# Reading a minibinder interface on 3-hydroxyanthranilate 3,4-dioxygenase

The target, 3-hydroxyanthranilate 3,4-dioxygenase: MTLPQPINFPKWIEENQHLLKPPVGNKTLVVGDDYIVQVVGGPNARTDYHVDPYEEWFYQLEGTMHVNVIDDDGAPRRVEIRAGETWLLPRDVPHSPQRPEAGSIGLVVERIREEGLLEKFQWYCPNCAALVHETELQVRDIVRDLPPVFNAFYADEQARTCPKCGTVHPGKAAPPETGTRPGTTERPGRP

The starting minibinder, 90 residues long: MDSYLPLLYADEEEIEEFLDEFAERFEEEYGRPLTDDQFDQLRDYVYGLAEELDSEQYIDTDILFYYLGQEFANGNSLSDYEGFSSDDNR

Backbone model:
């Protein structure tokens, strides 16, 4: 058995911080047999909600983030995670992480998915909070599997039309205006 | 232009097409072309990303354009992204 070497996390951050900001936003720290640990920077934002059949663990090293969630009653909630705080996301809770602060740094720990596991991605109406669109798939490769699904939704005005109130979901988040944090960046996939 | 560029799997033809589309979009948005030096910086940056990204990462083309376009419009170099310079790797 070969043991992995410890990672000096502050040095790793220094070496990788060019990826912890737009246009990228994240870098994988650890790929284990059972878990992935990702480091996620800011600013970034997304309009999709992820339904992960497994729990996710959040820790904010620097800066504040929040997670928009849909609770058991279908009501939107916001869970703020400040620097120094950890949070366990229960399985099957629709969630949409938001990281508005430049320079923010967080960890997300996720289980490696077994073959055949289905995950969901959802969009909710910005006017009335009704579910607008849902897709379910096995995600074997985020880079190959998610962009076509997200792009299909963004291009389909009928799919983006709220079935309850008729508001057309904006789809992909618009880039922010000049000179401000780009808090509306959309990055499909986990975390 | 596609909303996402999966650089991990993009071939050279797809990357070069993206670079040309970026340059065209820049000229349309800012009223002037990229300089040759800026285009070379853009190319080096994108190819650098393609070498460094993993299976959990891909590039939102609107975000890439937003950030790099503003740097070029302001006359800035991409020095804040020095980890992506492929000139040292060639």

The site includes a target loop, K21 to V24, whose two prolines and valine offer a nonpolar surface, with H18 and L19 on the helix just before it. A second nonpolar patch lies around target I142, V143 and P147, bordered by charged D141 and R144. Farther along the target chain come K172 and the prolines P175 and P176.

All structures and outcomes here are computed predictions, with nothing measured in a laboratory. Each candidate carries substitutions in the binder and is compared with the template, the best design so far.

## 1. Q70R and F84Y

Q70, in helix 3, grazes target T178, while loop residue F84 rests against target H18. Under these substitutions, predicted binding is better, and both enter the template. R70 only brushes target E177 and Y84 has no stable partner. The binder shifts, bringing its I59 onto target P23, which may help, but neither substitution can be credited alone.

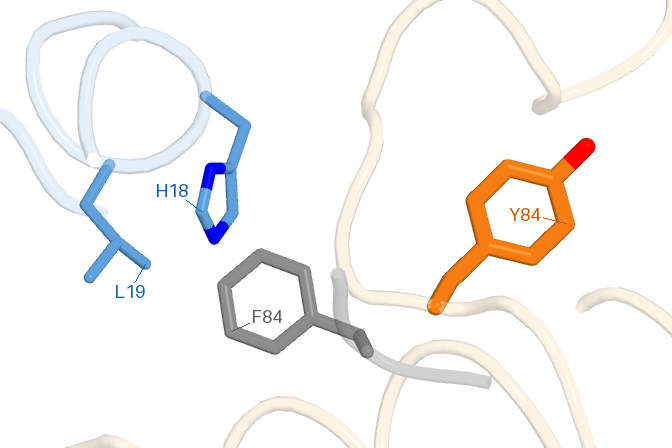
F84Y near target H18 and L19, with the old side chain gray, the new one orange and target residues blue. Throughout, dashed lines are the polar contacts of just the one model drawn; a bond that most other predictions lack is treated as absent in the text.

## 2. E56D

Loop residue E56 lies against target Q38. Modelling E56D suggests poorer binding. The aspartate hydrogen-bonds to target T28 and Q38, but the binder moves and loses packing against target V24, N26 and I142. The new bonds probably fail to repay that loss.

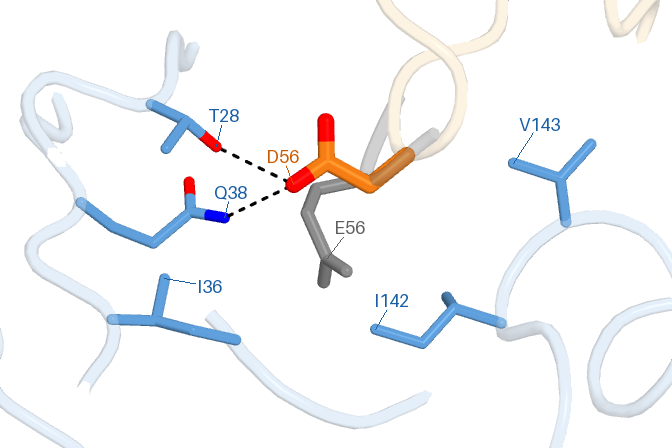
E56D with target T28, I36, Q38 and I142.

## 3. Y67R

Y67, in helix 3, sits against target P22. With Y67R engineered in, the binder is predicted to be a much looser partner. Arginine still reaches P22, but the binder shifts and gives up contacts with target P23, V24 and I142. An aromatic ring likely suits this proline surface better than a flexible, charged chain.

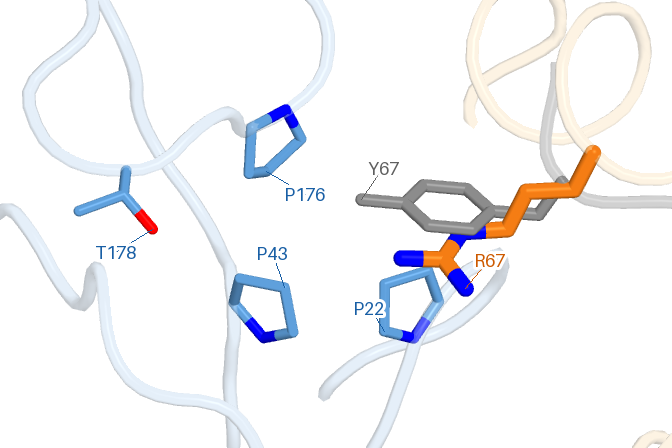
Y67R with target P22, P43, P176 and T178.

## 4. S3T and D60E

Both positions lie in loops: S3 hydrogen-bonds to target N151, and D60 forms a salt bridge with target K172. Predicted binding after these substitutions is about unchanged, so the template stays. T3 keeps the hydrogen bond and adds packing against target N151, Y154 and K172, while E60 loses the salt bridge. A gain and a loss may be cancelling.

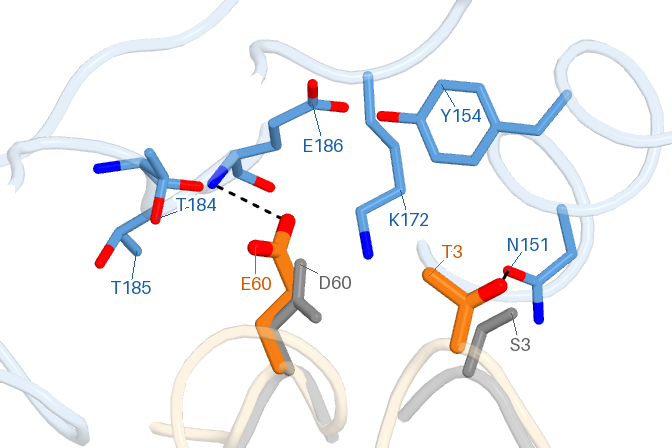
S3T and D60E with target N151, Y154 and K172.

## 5. E52K

E52, in helix 2, lies against target H18 and hydrogen-bonds to it. Under E52K, modelled binding is worse. Lysine merely skims target H18, L19 and K27. It cannot accept a hydrogen bond as glutamate does, and its positive charge may be unwelcome near K27.

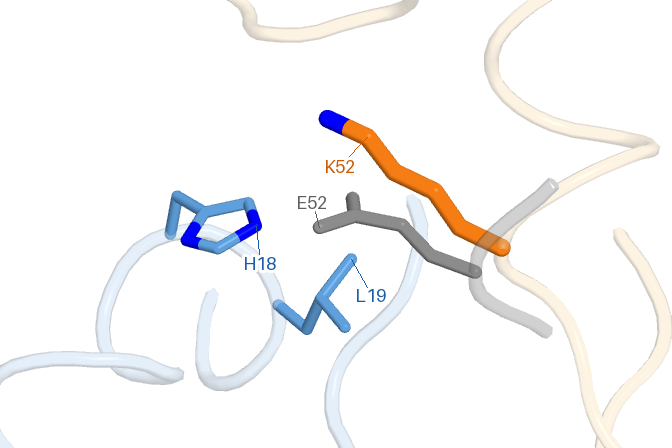
E52K beside target H18 and L19.

## 6. L68R

L68, in helix 3, has no consistent contact with the target. Evaluating L68R suggests poorer computed binding. Arginine grazes target P22 and P23, and the binder repositions, losing contacts with target V24, I142 and P147. A long, charged side chain may disturb the fit beside the prolines.

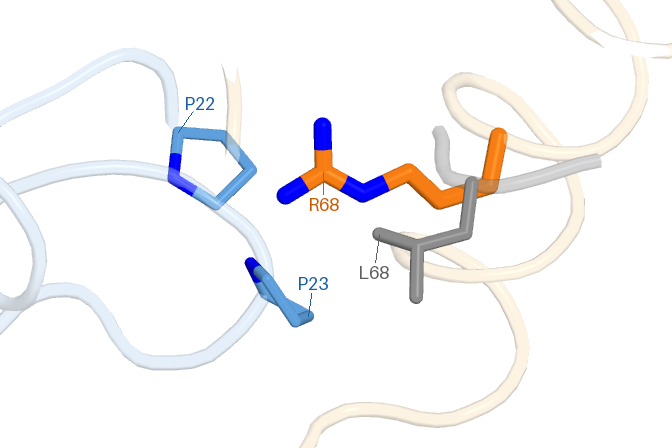
L68R beside target P22 and P23.

## 7. Y9S and E71W

Loop residue Y9 hydrogen-bonds to target D141 and covers D141, V143 and R144, while E71, in helix 3, has no lasting target contact. With both substituted, the target is expected to find the binder a looser partner. S9 retains only a faint touch on V143, and W71 finds no partner. Loss of the tyrosine is the likelier cause, though the pair does not isolate it.

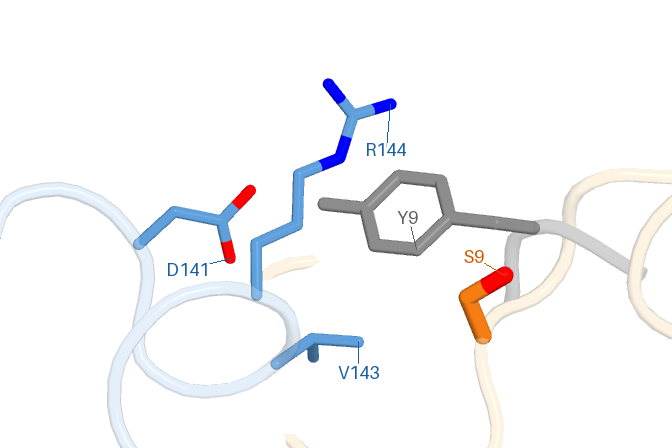
Y9S with target D141, V143 and R144.

## 8. E56Q and R70I

E56 contacts target Q38, and R70 brushes target E177. Predicted binding after the two substitutions is essentially unchanged, and neither is kept. Q56 meets target I142 and makes a backbone hydrogen bond with target N26, while I70 leans on target R181. Neither charge seems essential, and the contrast with E56D suggests that length matters more at position 56.

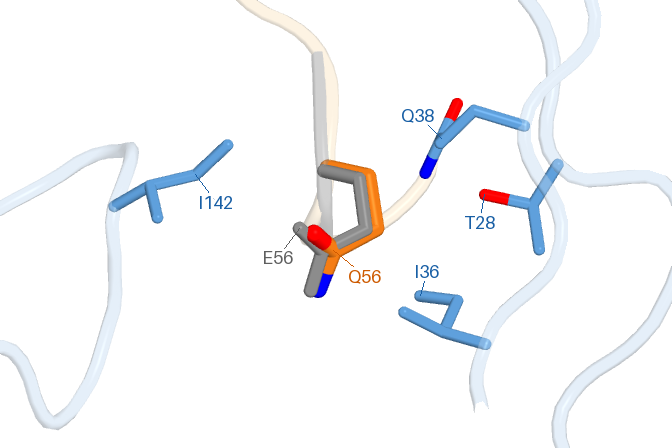
E56Q with target T28, I36, Q38 and I142.

## 9. E52D and S55E

E52 hydrogen-bonds to target H18, and loop residue S55 skims target D141, I142 and V143. Under this pair, computed binding is worse. The binder shifts, and D52 trades H18 for contact with target L19 and a backbone hydrogen bond to target K27, while E55 stays peripheral. Aspartate may be too short to hold H18, although the added charge near D141 could also contribute.

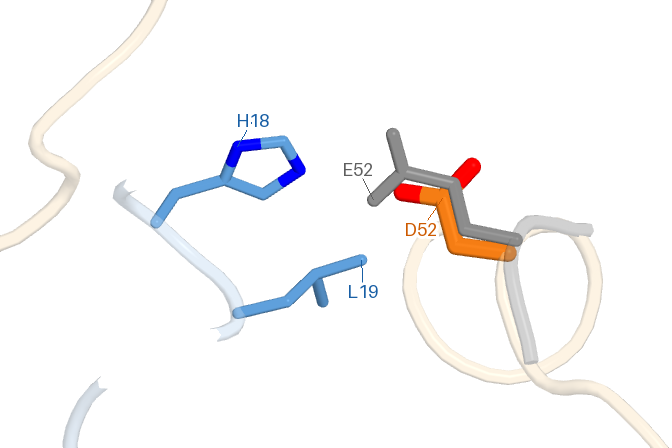
E52D beside target H18 and L19.

## 10. Y58F and I63V

Loop residue Y58 rests on target I142, V143 and P147, and I63, in helix 3, on target P23 and P175. Modelling the pair suggests better binding, and both join the template. F58 keeps those partners and adds target L146, while V63 adds target P22. Slightly smaller nonpolar side chains may settle more closely on these surfaces, but their separate shares are unknown.

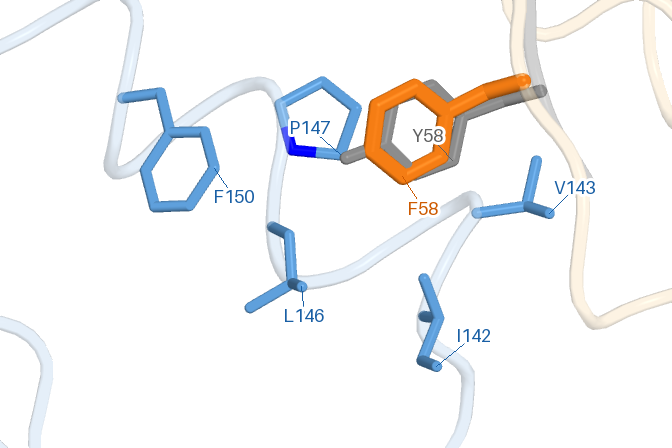
Y58F with target I142, V143, L146, P147 and F150.

## 11. Y67K

In this template, Y67 contacts target P22 and hydrogen-bonds to the backbone of target P176. Introducing Y67K is predicted to make a far looser partner. Lysine replaces both interactions with a hydrogen bond to target T178, and binder Y45 leaves target P23. As with arginine, a cationic chain appears a poor stand-in for the ring.

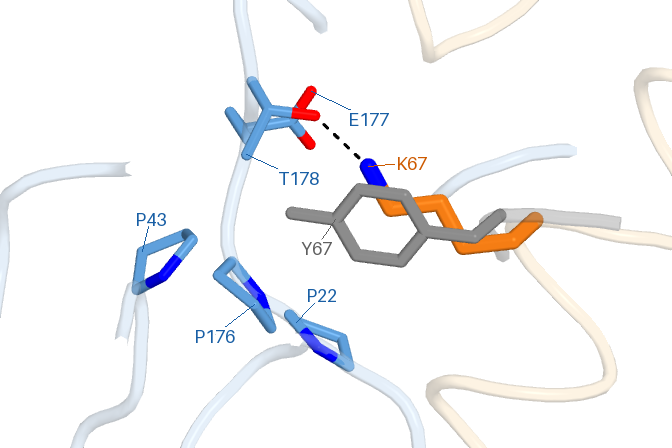
Y67K with target P22, P43, P176 and T178.

## 12. E82L

E82, in helix 4, lightly touches target K21. Predicted binding after E82L is improved, and the template takes the leucine. L82 only grazes target Q17, H18 and K21, while binder Y4 gains contact with target N151 and binder E52 with target L19. Other contacts are lost, and these small changes do not clearly explain the result.

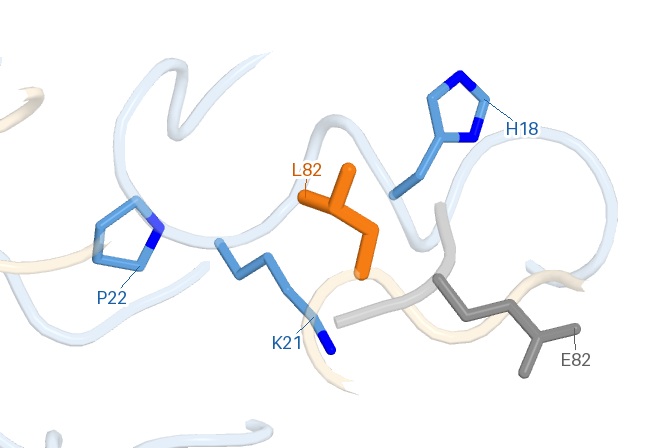
E82L near target H18, K21 and P22, with the old binder laid onto the new pose.

## 13. F58Y and Y81L

F58 lies on target I142 and V143. Y81, in helix 4, rests against target K21, makes a backbone hydrogen bond with it, and also bonds to the backbone of target P22. Under these substitutions, predicted binding is far worse. Y58 still covers its patch, but L81 loses both bonds and hardly reaches the loop. That points toward position 81, though restoring Y58 may add to the cost.

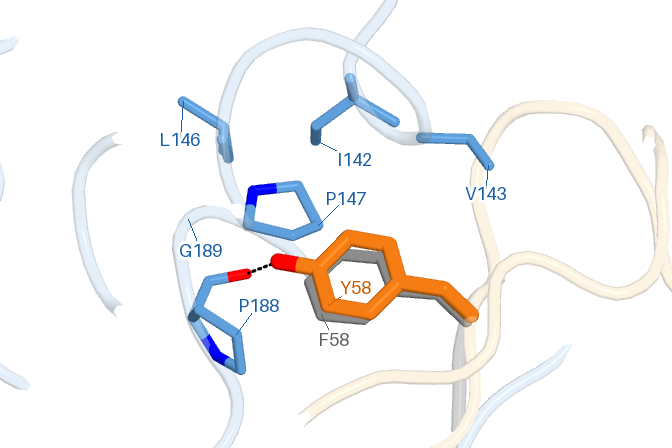
F58Y with target I142, V143, L146 and P147.

## 14. R70E and Y81F

R70 now lacks a stable target partner, while Y81 holds target K21 and P22. Modelling this candidate suggests poorer binding. E70 remains unengaged, and F81 lies against target P23 without the tyrosine's hydrogen bonds. The hydroxyl probably helps position residue 81, although the charge reversal at position 70 cannot be excluded.

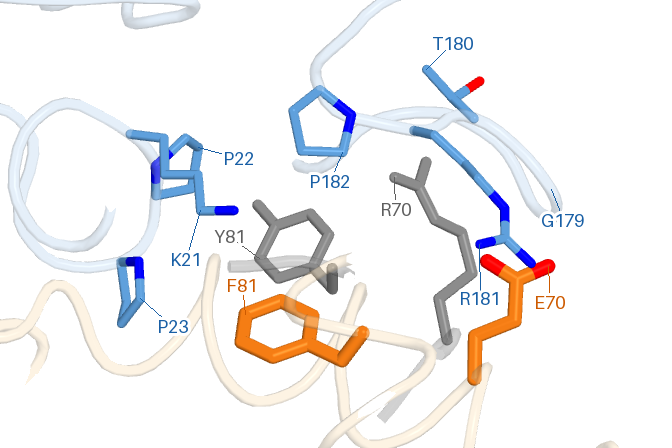
Y81F and R70E with target K21, P22, P23 and R181.

## 15. Q57V

Loop residue Q57 contacts target V24 and N26 and hydrogen-bonds to the N26 backbone. With Q57V built in, the binder is expected to hold about as tightly, and the template stays. Valine makes only glancing contacts, but binder L8 gains target V143 and binder F58 gains target L146, which may compensate.

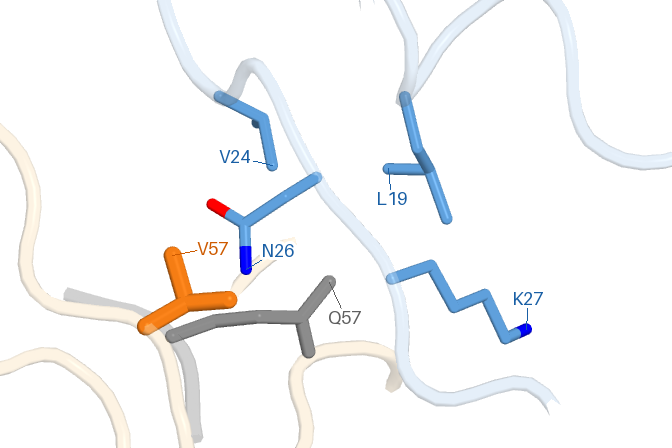
Q57V with target L19, V24, N26 and K27.

## 16. Y9H and L82R

Y9 spans target D141, V143 and R144, and L82 skims target Q17, H18 and K21. Computed binding after this pair is reduced. H9 keeps much of the packing and hydrogen-bonds to D141 and R144. R82 only brushes H18, and its neighbor Y81 loses hold of K21. Repulsion between R82 and that lysine is plausible, but either substitution could be responsible.

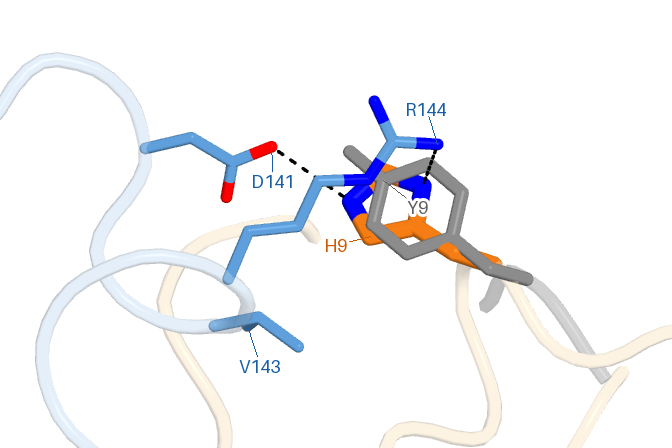
Y9H with target D141, V143 and R144.

## 17. L68F

L68 now just reaches target P23. Under L68F, predicted binding is largely unaffected, so leucine stays. Phenylalanine sits more fully against P23, with no evident benefit. Taken with L68R, this suggests that the position tolerates nonpolar bulk better than positive charge.

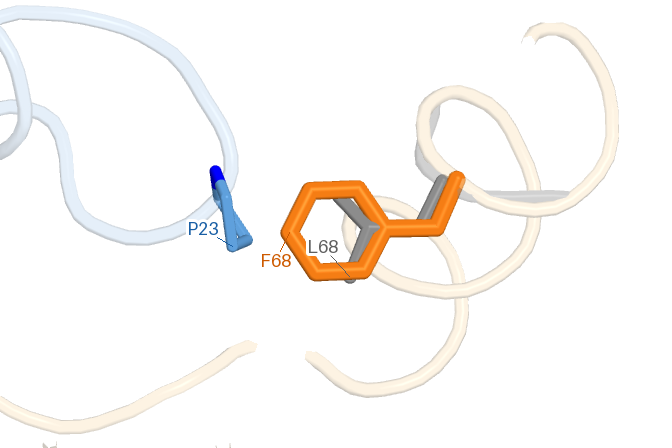
L68F beside target P23.

## 18. V63I and L82S

V63 rests on target P23, and L82 lies at the edge of target Q17, H18 and K21. Modelling the pair suggests poorer binding. I63 adds target P175 and S82 grazes H18, but binder Y81 loses both hydrogen bonds and binder I59 leaves P23. Disturbing Y81 may account for the decline, whichever substitution causes it.

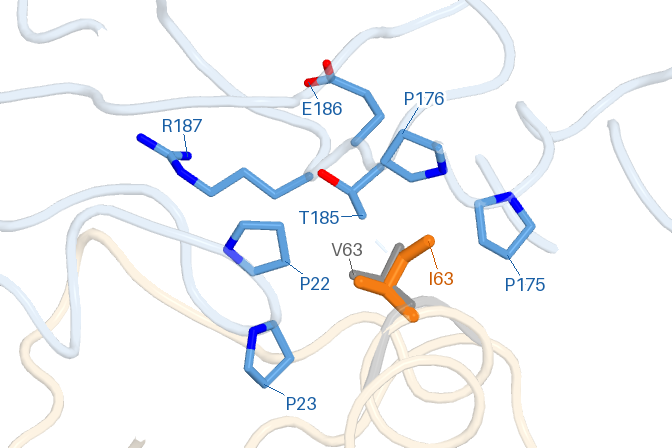
V63I with target P22, P23, P175 and P176.

## The final template

The best design overall is candidate 12: MDSYLPLLYADEEEIEEFLDEFAERFEEEYGRPLTDDQFDQLRDYVYGLAEELDSEQFIDTDVLFYYLGREFANGNSLSDYLGYSSDDNR

It carries Y58F, I63V, Q70R, E82L and F84Y. Its predicted binding is far better than that of the starting design, and its interface is modelled with confidence.

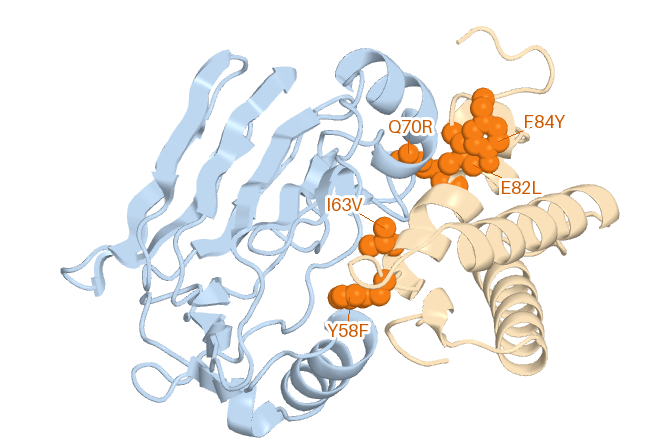
The final complex, with the target pale blue, the binder pale orange and side chains that differ from the start as orange spheres.

## What this target wants from a binder

The predictions favor nonpolar cover over target P22, P23 and V24, supplied by binder Y45, L49, L53, I59, V63, L64 and Y67. The evidence is clearest for Y67, where either basic replacement is very costly. They also favor tyrosine at binder position 81, hydrogen-bonded to the same loop, although it is only replaced alongside other substitutions.

Around target V143, the preferred binder residues are F58, adopted together with V63, and Y9. Among polar contacts, the predictions favor glutamate at binder position 52 to reach target H18, and a side chain as long as glutamate or glutamine at 56. The best design also retains D60 and D62 opposite target K172, and leucine is favored at binder position 82 despite its slight contact.

The models argue against positive charge at binder positions 52, 67 and 68, and less certainly against small residues at 9 and serine or arginine at 82. They also caution against gaining a hydrogen bond at the expense of nonpolar packing elsewhere.